The target is molybdopterin converting factor, small subunit.

Target sequence: MPARTLPGMGTVTFVDETTTGGRTAGPRLPVTEERLTLRELIRRRVEHETAHASHEEAFARAVEAFGRNGFLVLVGDRQVEELDETVTVDPETEVVFLRLVPLVGG

Starting nanobody (both chains are numbered sequentially): EVQLVESGGGVVQPGGSLRLSCAASGFTFSNSVMYWYRQAAGIERELIATIEPDGSTIYVDSVKGRFTISRDNSENTMYLQMNSLRAEDTGLYYCARSILFGVLIDYWGQGTLVTVSS

Predicted structure:
Amino acid sequence: MPARTLPGMGTVTFVDETTTGGRTAGPRLPVTEERLTLRELIRRRVEHETAHASHEEAFARAVEAFGRNGFLVLVGDRQVEELDETVTVDPETEVVFLRLVPLVGG
Amino acid sequence: EVQLVESGGGVVQPGGSLRLSCAASGFTFSNSVMYWYRQAAGIERELIATIEPDGSTIYVDSVKGRFTISRDNSENTMYLQMNSLRAEDTGLYYCARSILFGVLIDYWGQGTLVTVSS
């Protein structure tokens, strides 16, 4: 039986961090592209985390939060500062969402 | 359709205990960072406890040692055990979920009222 490997099929692994040092595994999403904009990465993550028709509202609020520095995104230890910046993804690449606000009392 | 339904609120004497529940549906609960917030009259909601998908917890200082957040992923339910209650703990208690690991609260429950009075 022929083994079948789809071109461009892979995953993107998210990691979630806070400036107080918390680190948690985020979702792992299938991605067929080698390169995506940060905007599209955020969209796919939001769609994965929301289970219904509010995807567009949640995505818009996520874009707003990014624009006001509610979180940073790092790929390969480099910050991606622009939504339309293209990032290269492969299965070993971690996309880090870093939340800048410290947890109160924690 | 995401739903969060809190229960377990009531009237209790200072020093008493209550256990709140948050029943969740419409999303993958086991992967979500979940929160308890409370709101006293005339004040903005305040975060009191966070629980990670892996069960790790974070508390604000005013409740640390008295409150315990927990989750049962098989029942899609989060809990808040409140001990040694004080008058200043009175308020409406909400469960919430976030997306993007706490960056955006995208759904709130309706709240359950806790009144601590003599």

All structures and changes in binding described here are computational predictions rather than laboratory measurements.

## Variant 1

Applied to the starting nanobody, the first baseline, Tyr59Leu + Gly102Glu is predicted to disfavor binding. Originally, Tyr59 in CDR2 grazes target Val104 and Gly105, while Gly102 in CDR3 grazes target Arg99. The variant cannot be placed reliably, and such light contacts do not explain the loss.

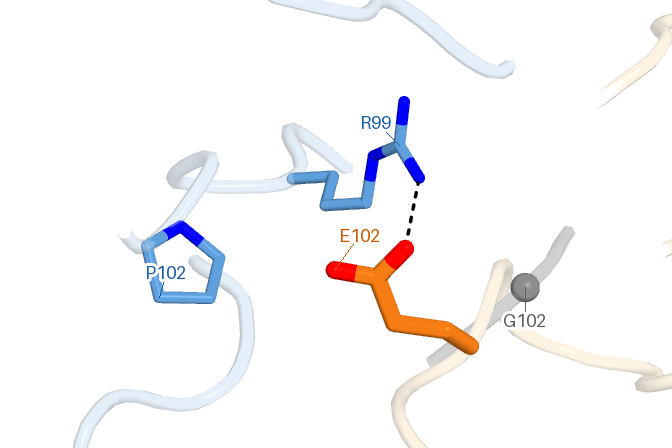
Gly102Glu near target Arg99 and Pro102, with the old side chain in gray, the new in orange and target residues in blue. Each close-up shows one of several predicted models, with close polar atoms joined by dashes; the text counts only contacts that most of the models share.

## Variant 2

With Tyr59Asn + Leu104Asn, the baseline is expected to remain much the better binder. Its CDR3 residue Leu104 rests against target Arg61. Polar asparagine may substitute poorly for that hydrocarbon packing, although the new pose is uncertain and position 59 also changes.

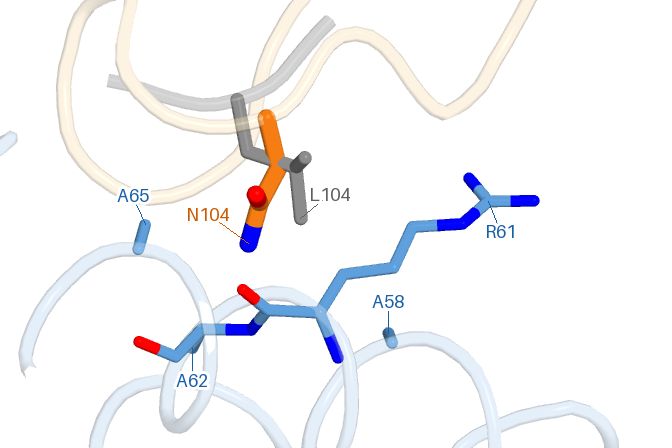
Leu104Asn near target Ala58, Arg61, Ala62 and Ala65.

## Variant 3

Ser32Tyr + Asp106Tyr pushes predicted binding upward. In CDR1, Ser32 has no stable partner, whereas Tyr32 brushes target Glu49. In CDR3, Asp106 only skims target Thr50 and Arg61, but Tyr106 lies against Thr50 and Ala58, whose methyl groups plausibly suit an aromatic ring. The nanobody shifts, and its Tyr107 replaces its Arg97 in hydrogen bonding to the target's Glu49 backbone. Both substitutions enter the baseline.

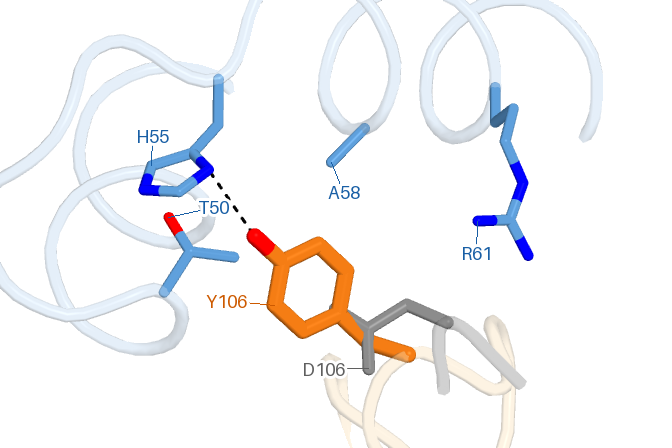
Asp106Tyr near target Thr50, His55, Ala58 and Arg61.

## Variant 4

Calculations indicate that Tyr32Lys + Leu104Trp strongly disfavors complex formation. In the baseline, Tyr32 lightly meets target Glu49, and Leu104 fits against target Arg61 and Ala62. Tryptophan may be too bulky for this helical surface, but no dependable pose confirms that.

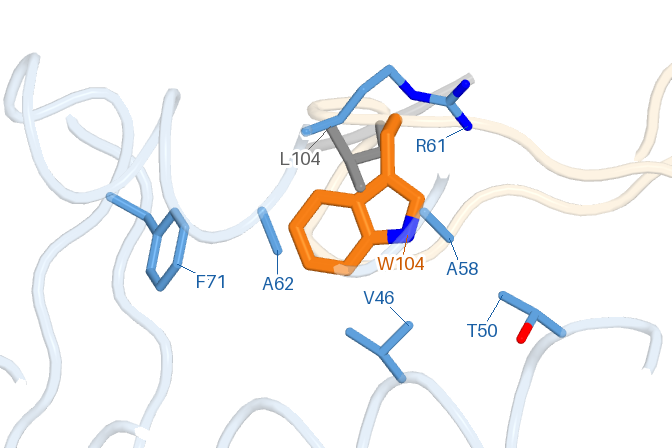
Leu104Trp near target Arg61, Ala62 and Phe71.

## Variant 5

In the Tyr32Ile + Phe101Thr variant, the modelled interaction is greatly weakened. Phe101 in CDR3 normally covers target Asp16, Thr18 and Thr24, with its backbone hydrogen bonded to target Arg99. Both this ring and the one beside target Glu49 are removed, and the uncertain pose leaves the cause open.

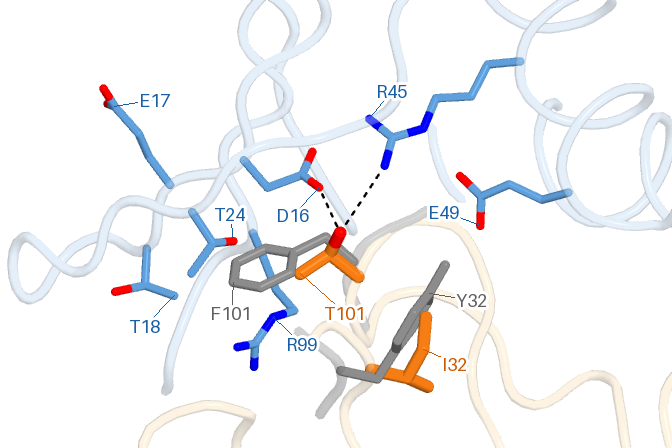
Tyr32Ile + Phe101Thr near target Asp16, Thr24, Glu49 and Arg99.

## Variant 6

Applied to the baseline, Gly102Gln + Tyr107Phe strongly disfavors predicted binding. Phenylalanine lacks the hydroxyl that probably links binder Tyr107 to the target's Glu49 backbone, while glutamine adds bulk beside target Arg99. Either could matter, since the new contacts are unresolved.

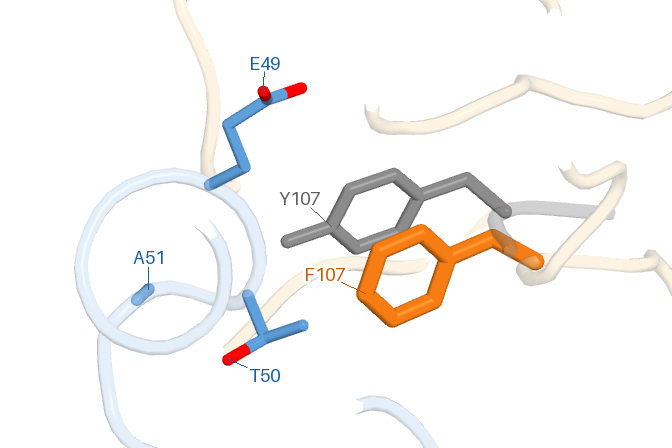
Tyr107Phe near target Glu49, Thr50 and Ala51.

## Variant 7

With Tyr59Val + Ile105Val, the baseline is expected to be outperformed. Position 59 gives up a faint contact with target Val104, and position 105 in CDR3 keeps its backbone hydrogen bond to target Arg61. Neither explains the gain directly, but binder Tyr106 acquires a hydrogen bond to target Ser54, suggesting a better seated loop. Both substitutions are carried forward.

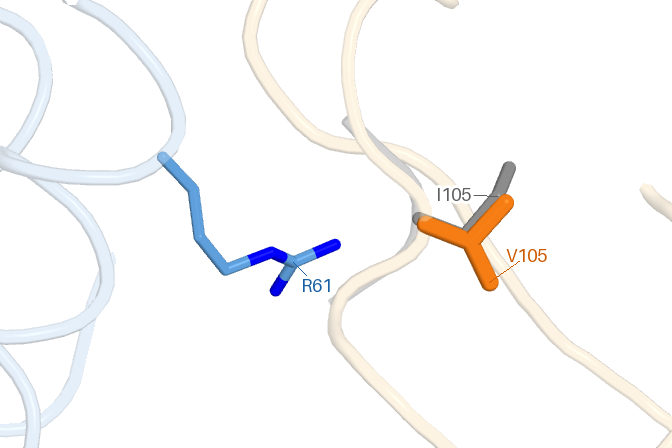
Ile105Val beside target Arg61.

## Variant 8

Val105Leu + Tyr106Trp pushes computed binding downward. Leu105 loses the backbone hydrogen bond to target Arg61. Trp106 spreads farther than tyrosine, reaching target Glu57 and Arg61, but forfeits the hydrogen bonds to target Ser54 and the Ala51 backbone. Broader packing apparently does not repay these polar losses.

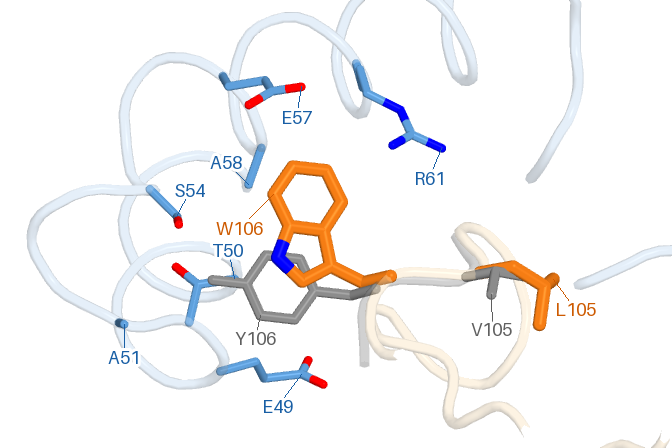
Val105Leu + Tyr106Trp near target Ala51, Ser54, Glu57 and Arg61.

## Variant 9

Calculations indicate that Ile99Leu + Tyr106Arg strongly disfavors complex formation. Leucine alters the branching of a CDR3 side chain that leans on target Glu49. Flexible, charged arginine probably cannot reproduce the ring's fit against target Thr50, Ser54 and Ala58, though no trustworthy pose emerges.

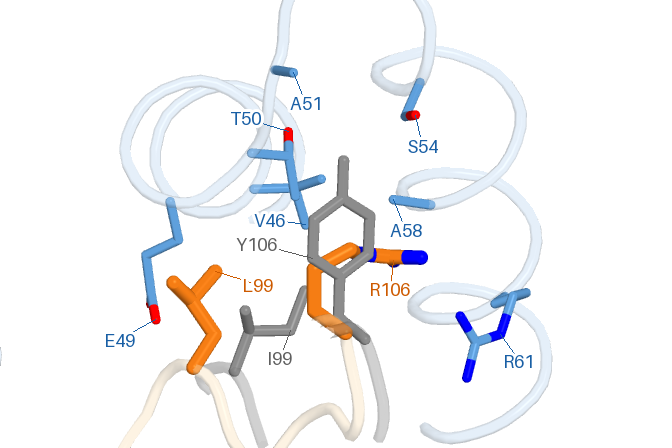
Ile99Leu + Tyr106Arg, overlaid on the earlier design's pose, near target Glu49, Thr50 and Ser54.

## Variant 10

In the Glu52Arg + Phe101Trp variant, the predicted interaction is much weaker. Glu52 in CDR2 forms a salt bridge with target Arg99, so reversing its charge may introduce repulsion. Tryptophan also enlarges the ring lying on target Asp16, Glu17, Thr18 and Thr24. The resulting arrangement is uncertain.

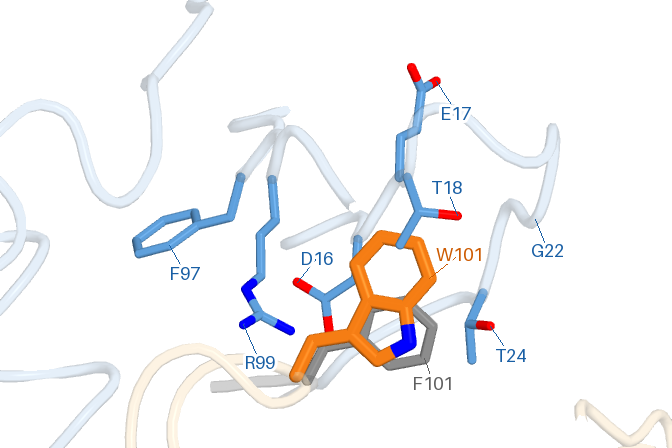
Phe101Trp near target Asp16, Glu17, Thr18 and Thr24.

## Variant 11

Applied to the baseline, Leu100Val + Tyr106Arg is predicted to disfavor binding sharply. Leu100 in CDR3 nestles against target Arg45 and Val46 and makes a backbone hydrogen bond to Glu49. Shorter valine may underfill that site, but the pose is unreliable, and losing the binder's Tyr106 could suffice.

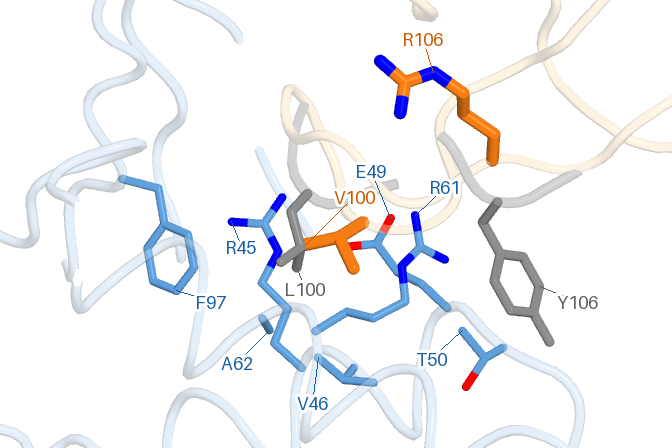
Leu100Val + Tyr106Arg, overlaid on the earlier design's pose, near target Arg45, Val46 and Thr50.

## Variant 12

With Phe101Gly + Val103Ile, the baseline is expected to be far outperformed. Gly101 abandons the packing around target Asp16 and Thr24 yet retains the backbone hydrogen bond to Arg99. Ile103 in CDR3 keeps valine's contacts with target Phe71 and Arg99 and adds Phe97. Isoleucine may fill this aromatic patch better, and glycine may relax the loop, but their contributions cannot be separated. Both join the baseline.

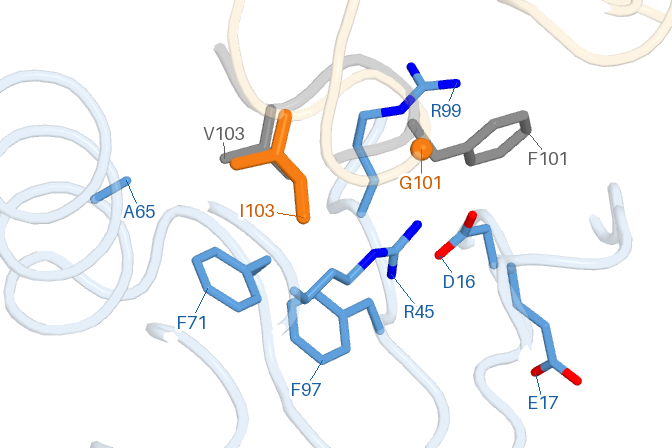
Phe101Gly + Val103Ile near target Asp16, Phe71, Phe97 and Arg99.

## Variant 13

Asn31Asp + Ile99Phe pushes modelled binding steeply downward. Position 31 in CDR1 loses its contact with target Thr24, while Phe99 extends beyond target Glu49 to Val46, Thr50 and Ala58. The nanobody shifts and, despite some new contacts, its Leu100, Gly101 and Tyr106 lose their interactions with target Val46, Arg99 and Thr50, respectively. The larger ring may displace the loop.

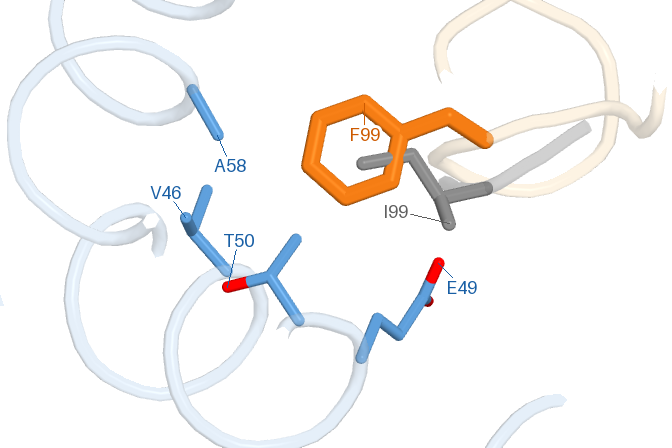
Ile99Phe near target Val46, Glu49, Thr50 and Ala58.

## Variant 14

Calculations indicate that Ile99Val + Ile103Phe strongly disfavors complex formation. Val99 still meets target Glu49, but Phe103 exchanges target Phe97 and Arg99 for Gly70, keeping Phe71. Binder Leu104 also leaves target Ala62, and Val105 loses its hydrogen bond to target Arg61, suggesting that the rigid ring unseats its neighbors.

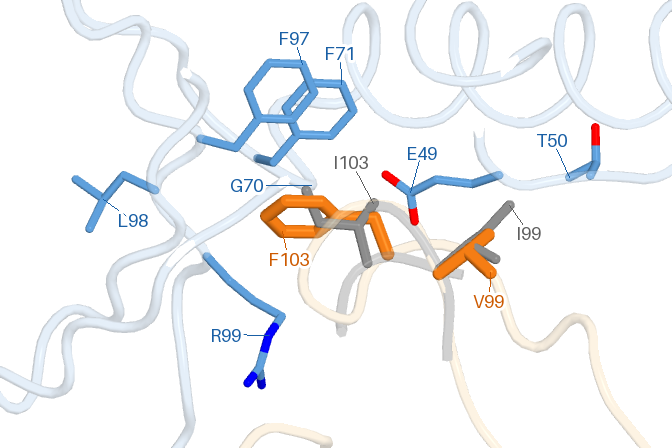
Ile99Val + Ile103Phe near target Glu49, Gly70, Phe71 and Phe97.

## Variant 15

In the Glu52Gln + Gly101Tyr variant, the computed interaction is greatly weakened. Neutral Gln52 reduces the salt bridge with target Arg99 to a glancing contact. Tyr101 keeps its backbone bond, contacts target Asp16 and hydrogen bonds to Thr24. These gains appear insufficient, particularly as binder Tyr106 and Tyr107 lose their bonds to the target backbone at Ala51 and Glu49.

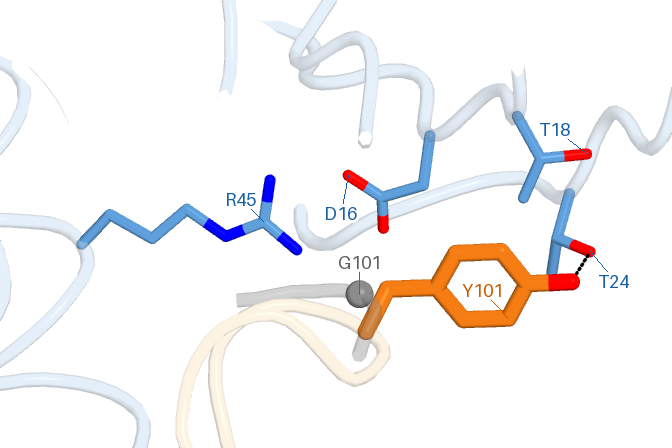
Gly101Tyr near target Asp16, Thr18, Thr24 and Arg45.

## Variant 16

Applied to the baseline, Ile99Val + Val105Ile disfavors predicted binding. Val99 retains target Glu49 and adds Thr50, and Ile105 preserves the backbone hydrogen bond to target Arg61. The contacts do not account for the decline.

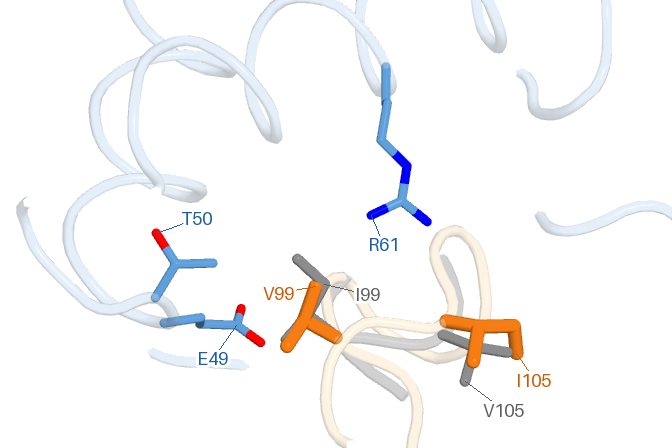
Ile99Val + Val105Ile near target Glu49, Thr50 and Arg61.

## Variant 17

With Gly102Glu + Tyr107Ser, the baseline is expected to remain by far the better binder. Glu102 forms a salt bridge with target Arg99, but that arginine loses its bonds to binder Glu52 and Gly101, suggesting competition. Ser107 seems too short to reach the target's Glu49 backbone, and binder Tyr106 loses its bond to target Ala51. New packing elsewhere apparently fails to compensate.

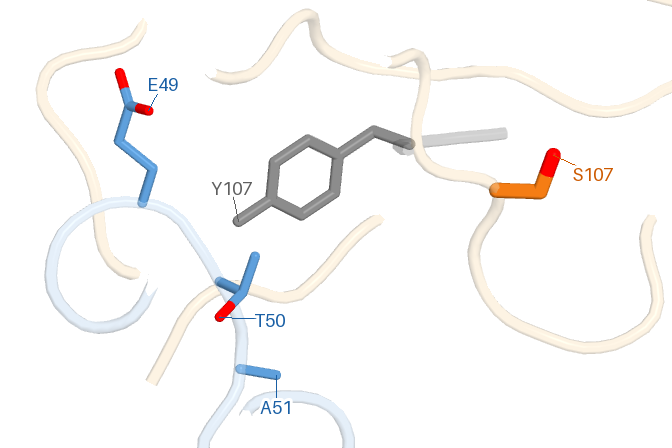
Tyr107Ser near target Glu49, Thr50 and Ala51.

## Variant 18

Glu52Trp + Gly101Glu pushes predicted binding sharply downward. Tryptophan cannot form the salt bridge with target Arg99, and Glu101 may bring a negative charge close to target Asp16. Without a credible pose, both explanations are tentative.

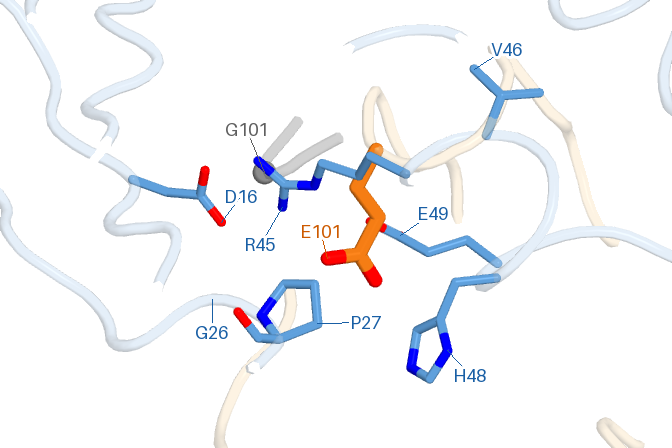
Gly101Glu, overlaid on the earlier design's pose, near target Asp16, Arg45 and Glu49.

## What the predictions favor

The best design is variant 12, predicted to bind far better than the starting nanobody. It carries Ser32Tyr + Tyr59Val + Phe101Gly + Val103Ile + Ile105Val + Asp106Tyr.

Final sequence: EVQLVESGGGVVQPGGSLRLSCAASGFTFSNYVMYWYRQAAGIERELIATIEPDGSTIVVDSVKGRFTISRDNSENTMYLQMNSLRAEDTGLYYCARSILGGILVYYWGQGTLVTVSS

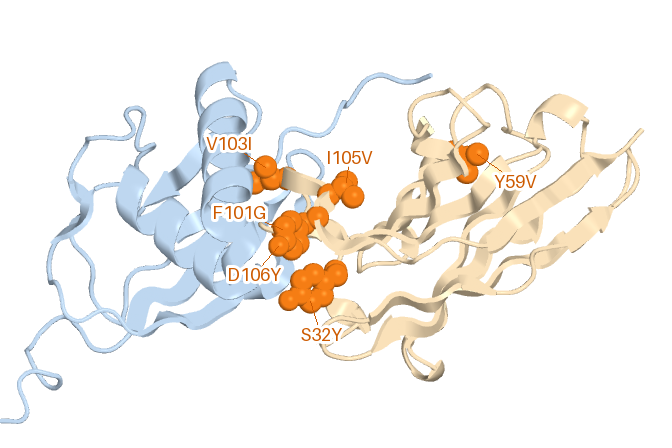
The final complex, with the target in pale blue, the binder in pale orange and side chains that differ from the start as orange spheres.

Because substitutions come in pairs, preferences at individual positions are inferred. The predictions favor an interface carried by CDR3, with medium-sized aliphatic side chains: Ile99 on target Glu49, Leu100 on target Arg45 and Val46, Ile103 on target Phe71 and Phe97, and Leu104 on target Arg61 and Ala62. Binder positions 101 and 105 bond through their backbones and fare best as glycine and valine. Tyrosine suits position 106, where it combines packing with hydrogen bonds around target Ser54, and position 107, where it reaches the target's Glu49 backbone. Outside CDR3, the predictions favor Asn31 against target Thr24 and an acidic Glu52 opposite target Arg99.

The changes to avoid in the binder, on these predictions, are aromatic rings at 99, 103 or 104, a larger residue in place of Gly102, removal of the negative charge at 52, and replacement of Tyr106 or Tyr107. Added contact is generally disfavored when it costs the loop its existing hydrogen bonds.